Client: My target is a PemK-like, MazF-like toxin from a type II toxin-antitoxin system of Paracoccaceae. The site spans several strands and the helical surface beside them.

Target sequence: MRDAAAVPAGTQVPAVGSVHGFRFSFGEQNIRYPHPGIVVMSRVGQKDGKTRCGVIALAITHSTQKTNWDNKDVLRIPVQELERMGLDTAEQWVCLFEQAVAYFPEDTKWIASAGSAHLGQASESFTSLVLEAWNDFRRSR

Starting nanobody: DVQLQESGGGLVQAGGSLRLSCAASGSDTIYFLEGWWRQAPGKEREFVARIIDVVYITLADSVKGRFTISIDSAENTLALQMNRLKPEDTAVYYCFAVSYRDYWGQGTQVTVSS

Here is the predicted structure of the unmutated complex.
């Protein structure tokens, strides 16, 4: 829950745990199409006299590149979370190593399969697991 | 590039209080003041407190109930209120921010005398 007293009227501030489309770099290569991402940090600030919201989001993928990733580099999304997050029913993972740093909503991207730039919202319990996993990943690296 | 500056450190008697503050300057890049870490002489840097959102605050067990972390969105500053200080809290305290890369402050010394 964000501090409403610190947010000017009309400013769009995404909840931590919300899922939107973003462009992710994925290493040195620029990925040309957007992917779903789960918001793990959201802050309102001032830039050039304008109120803007910055976010960090972690990429969500169907990839099972086992030879390139350790199990601790990803977090499997429980099947019961997929629908609330606006994702398809295939097995999917949060990539703890792949983040987007972006302005919200200006830098969100349309996800063709979802027909939207906003897809859904993880439960509070799964959001907490994502944050814990992300923090653990950053401490171990 | 983002430059982080801590303030508010110093010498205090055990049982006393200090308030640390951290501000950022020097960059147009998106950054997020996230938390505080500390390092005592001869020890590894250890986690103290993190704030993701007002709902998602994490404190190290050793400081729970004594330290409070907050962020002032209007001033874009990160604060650490330290109460009931113990000699074991003596350390250099570092502000931490995340963006495309990690940013660390230069540190501020906190010394708690017995």

Consultant: Numbering runs sequentially along each chain, with no antibody scheme. Binder I30 and F32 in CDR1 cover the strands, CDR2 reaches the helical surface, and CDR3 meets target Q99 and V101. The structures and binding effects may be plausible, but all are computed rather than measured.

Client: Which way does binding move with the binder swap Y56F?

Consultant: Sharply downward, by prediction. In CDR2, Y56 rests against target V16, T127 and L131. Without its hydroxyl, the variant has no reliable placement, which suggests a polar tip matters here.

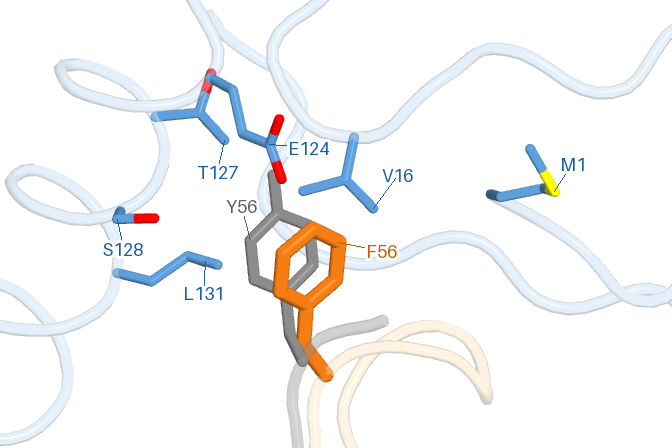
Y56F laid onto the earlier pose near target V16, T127 and L131, with the old side chain gray, the new one orange and target residues blue. The close-ups each come from a single predicted structure, whose polar contacts are dashed; the discussion ignores those that don't recur across predictions.

Client: Is the Y56R variant a better binder than the start?

Consultant: Yes, it is predicted to be better, and becomes the current lead. Arginine still touches target V16 and adds a salt bridge to target E124. Its long stem and positive tip seem to suit a greasy patch bordered by an acid.

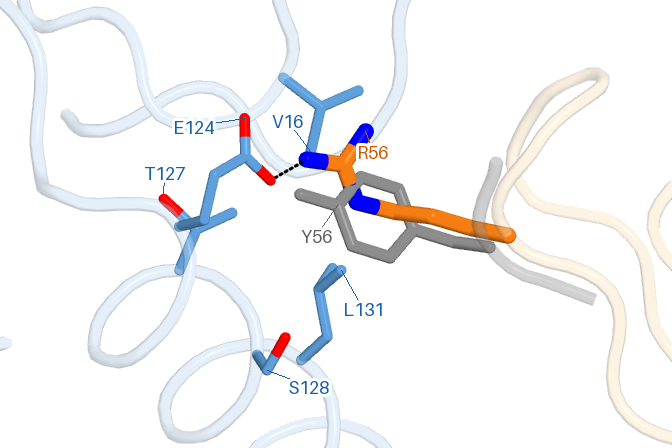
Y56R beside target V16, E124 and L131.

Client: Your call on D53T: keep, cut or indifferent?

Consultant: Cut; predicted binding worsens. Either CDR2 residue only grazes target V16. Elsewhere some packing is gained, but binder Y100 loses its hydrogen bond to the target V101 backbone, and binder R50 nears the like-charged target R139. The cost may be indirect.

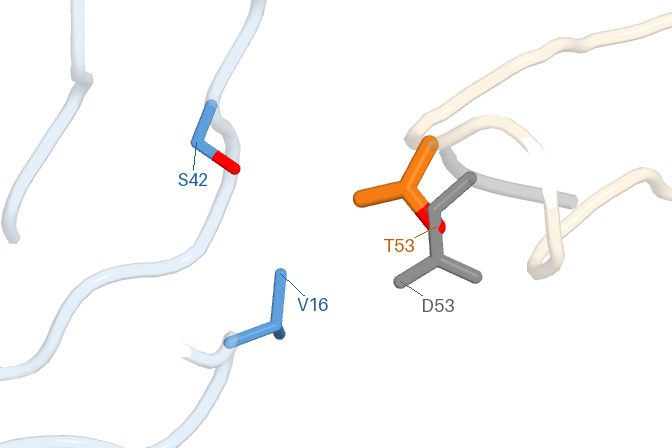
D53T beside target V16 and S42.

Client: Does D28S+S99D make a better or worse binder?

Consultant: A much worse one, as modelled. In the current lead, D28 in CDR1 brushes target K47 and Y103, while S99 in CDR3 makes a backbone hydrogen bond with target Q99. The variant cannot be placed convincingly, and neither swap can be singled out from this pair.

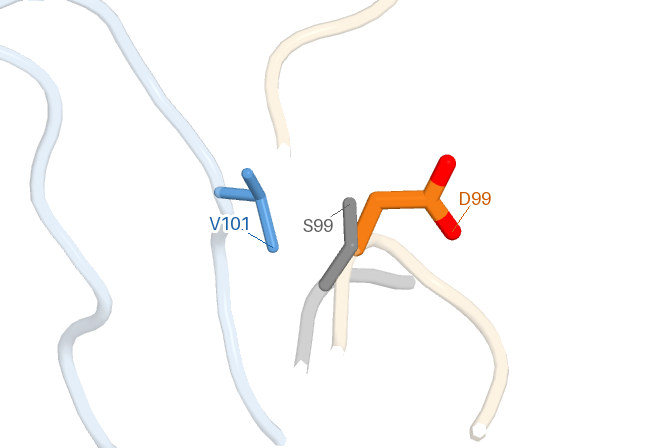
The S99D swap near target V101.

Client: Would R50M count as affinity maturation?

Consultant: No, predicted affinity erodes badly. R50 in CDR2 lies near the positive target R138, but also touches and hydrogen-bonds to target N135. Methionine removes the repulsion yet leaves no dependable pose, so the polar contact may outweigh the charge penalty.

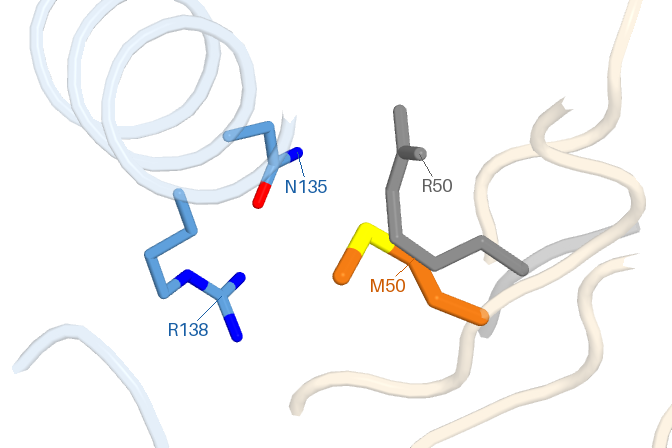
R50M beside target N135 and R138.

Client: Where does binding go with F32V?

Consultant: Far down, in the prediction. The F32 ring lies across target M41, R43, G54, V55 and I56. Valine no longer reaches G54 or V55 and appears too small for this patch, despite new contacts from CDR2.

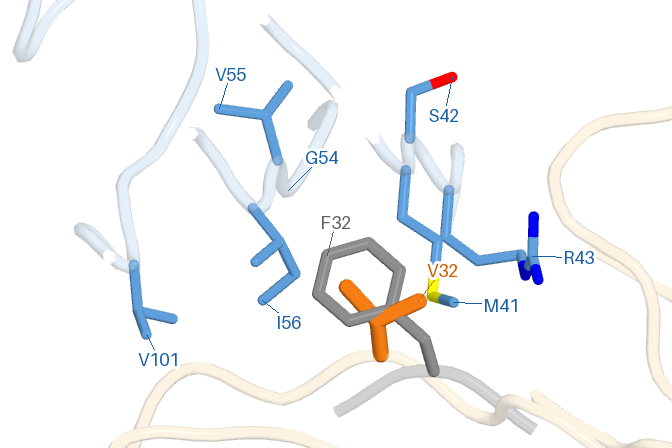
F32V among target M41, R43, G54, V55 and I56.

Client: Is I52Q better than the current lead?

Consultant: No, it is computed to be poorer. Glutamine at this CDR2 position still touches target M41 but loses the backbone hydrogen bond with target R43. Binder R50 also loses its bond to target N135, and both losses may contribute.

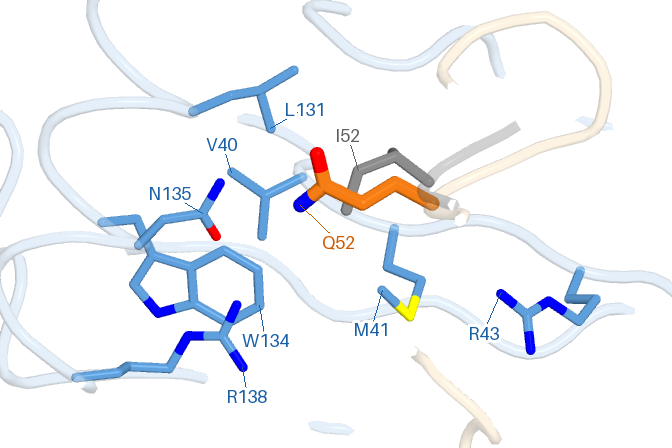
I52Q near target M41, R43 and N135.

Client: Should I keep or cut I52T+Y100I?

Consultant: Cut; expected binding falls steeply. T52 stays against target M41 but gives up the backbone bond with target R43. In CDR3, I100 touches target V101 without tyrosine's hydrogen bond to its backbone. Lost polar contacts are a plausible cause, though each swap's share is unknown.

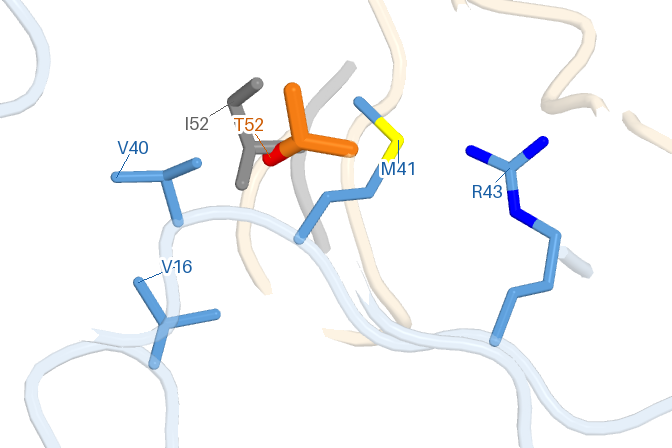
The I52T swap near target V40, M41 and R43.

Client: Does I30Y leave the binder better or worse?

Consultant: Far worse, by prediction. Binder I30 nestles against target V101, A102 and Y103, whereas the tyrosine variant finds no credible fit. A large, polar-tipped ring may be more than this spot accommodates.

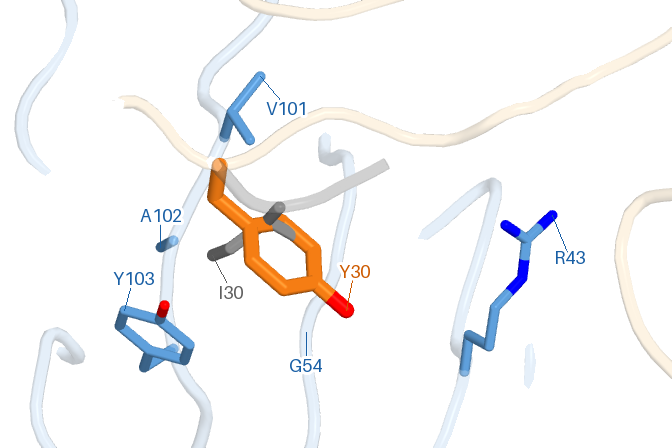
I30Y beside target V101, A102 and Y103.

Client: Does I51P mature affinity?

Consultant: No, computed affinity drops heavily. I51 in CDR2 makes a backbone hydrogen bond with target R43, and with proline the pose becomes uncertain. Proline lacks an amide hydrogen and restricts the backbone, so it probably disturbs this geometry.

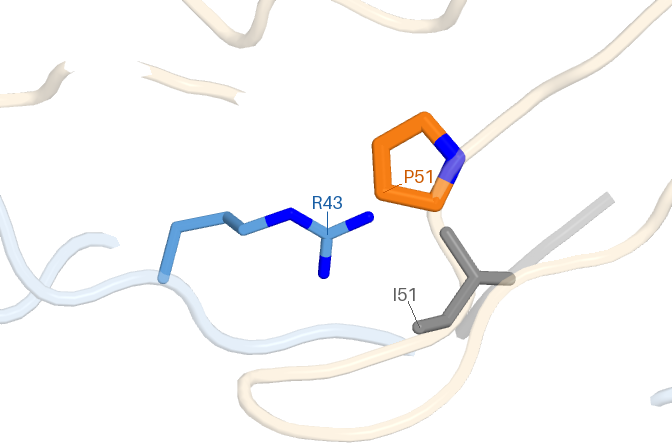
I51P beside target R43.

Client: Which direction does F32S take binding?

Consultant: Steeply downward, as predicted here, and no trustworthy pose emerges. Small, polar serine presumably cannot replace the ring over target M41, V55 and I56, which agrees with the valine result.

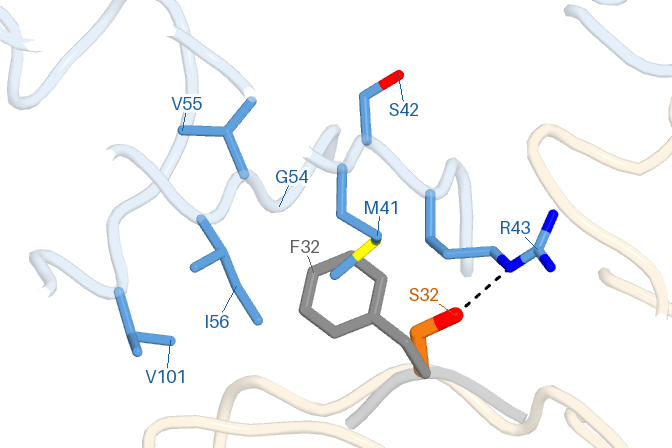
F32S among target M41, R43, V55 and I56.

Client: Does E34G bind better than the current lead?

Consultant: No, it is predicted to be much poorer. E34 in CDR1 leans on target M41 and forms a salt bridge with target R138. The variant has no settled placement, probably because glycine offers neither contact and may also loosen the backbone.

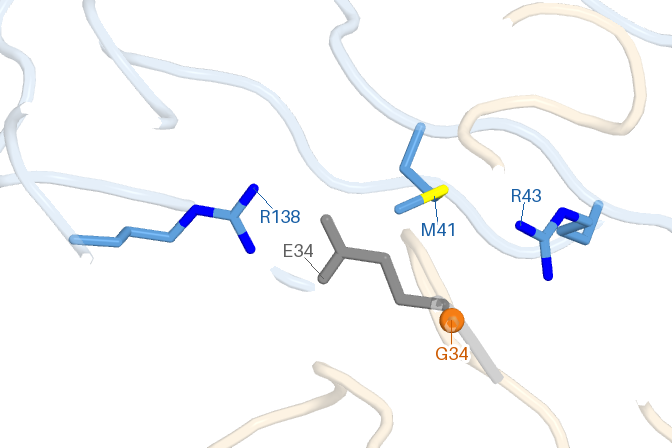
E34G laid onto the earlier pose near target M41, R43 and R138.

Client: What is your call on I30L+I52Y?

Consultant: Keep; predicted binding improves, and both join R56 in the current lead. L30 retains target V101, A102 and Y103 and also reaches G54. Y52 trades target M41 and R43 for a backbone-to-backbone bond with S42, packing against L131 and a hydrogen bond to N135. Binder R50 loses its own bond to N135, and binder W37 leaves target R139. Either swap, or both, could supply the gain.

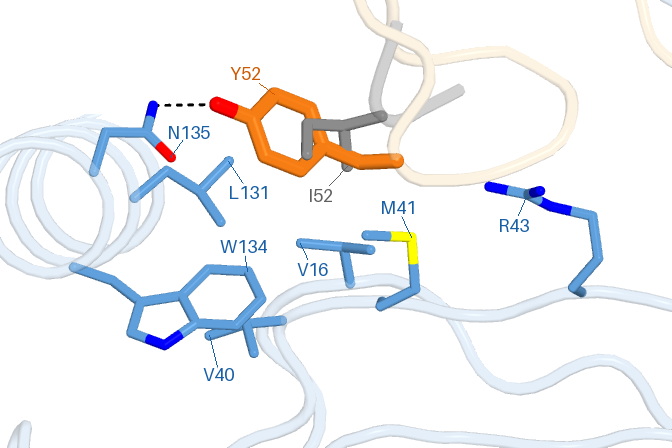
The I52Y swap near target M41, L131 and N135.

Client: Is the binder better or worse with Y100L?

Consultant: Neither; it is modelled as comparable, so Y100 stays. Leucine keeps the packing against target V101 but drops the hydrogen bond, suggesting that bond is dispensable in this design.

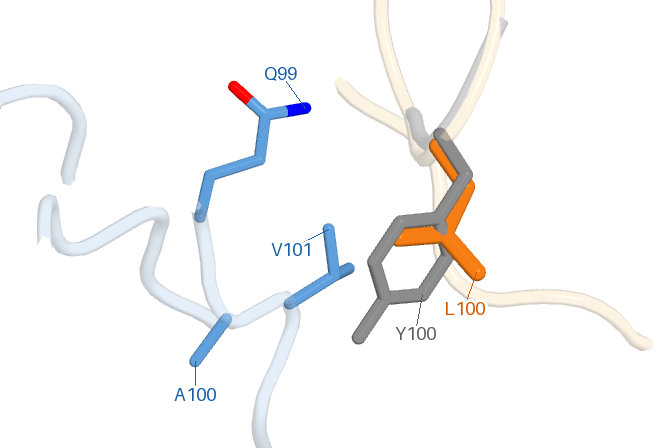
Y100L beside target Q99, A100 and V101.

Client: Would L30M+S99D be affinity-maturing?

Consultant: No, predicted affinity stays about flat, and the current lead stands. M30 covers the same target residues as leucine, and D99 preserves the backbone bond with target Q99. That tolerance casts suspicion on D28S in the earlier pair, although the surrounding sequence differs.

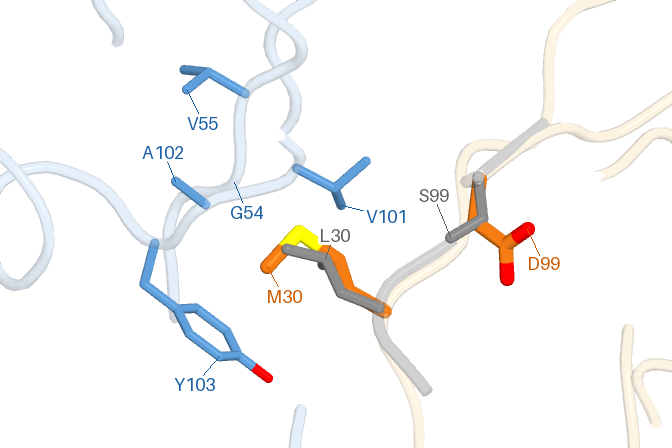
L30M+S99D near target G54, V101, A102 and Y103.

Client: How does binding move with F32Y+Y52R?

Consultant: Strongly downward, by prediction. Y32 keeps the ring's contacts and adds target V101 and a bond to the target V55 backbone. R52 still bonds to target N135, but exchanges target S42 and L131 for M41 and W134, close to the positive R138. Repulsion or a crowding hydroxyl could be responsible; the pair does not separate them.

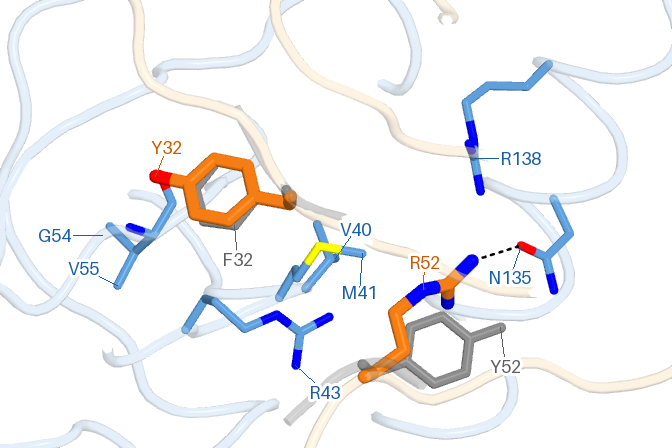
F32Y+Y52R near target M41, V55, N135 and R138.

Client: Is D53S a better binder than the current lead?

Consultant: Yes, it is predicted to be better, and is carried forward. Binder D53 now sits against target V16 and S42, while serine only skims those and R43. The contacts do not explain the gain. Shedding charge without threonine's branching might help, but threonine appears in a different background.

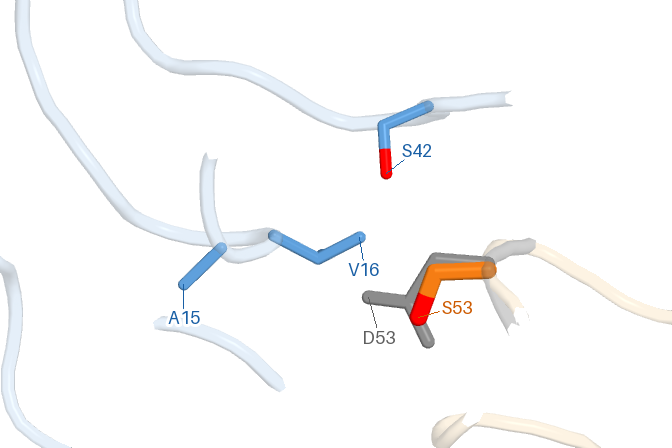
D53S beside target A15, V16 and S42.

Client: Which design is best overall?

Consultant: I30L+I52Y+D53S+Y56R, with a confidently modelled interface and far better predicted binding than the start.

Its sequence: DVQLQESGGGLVQAGGSLRLSCAASGSDTLYFLEGWWRQAPGKEREFVARIYSVVRITLADSVKGRFTISIDSAENTLALQMNRLKPEDTAVYYCFAVSYRDYWGQGTQVTVSS

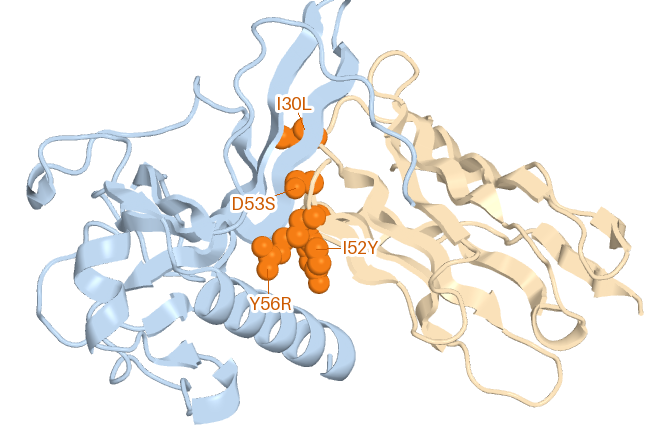
The final complex, with the target pale blue, the binder pale orange and side chains that differ from the start as orange spheres.

Client: So what does this target want from a binder?

Consultant: Over the strands, the predictions favor phenylalanine at binder position 32 and leucine or methionine at 30. Position 100 accepts tyrosine or leucine against target V101. Backbone bonds tie binder L33 and I51 to target R43, and binder S99 to target Q99.

Along the helical surface, they favor packing combined with polar partners: binder E34 with target R138, binder R56 with target E124, and binder Y52, supported only together with L30, with target L131 and N135. Small, neutral serine suits binder position 53, and D28 and R50 are safest retained.

They disfavor shrinking binder F32, stripping the side chain from E34, or placing tyrosine at 30, proline at 51, glutamine at 52, threonine at 53 or phenylalanine at 56. Extra positive charge near target R138 also looks risky, though that evidence comes from a paired swap.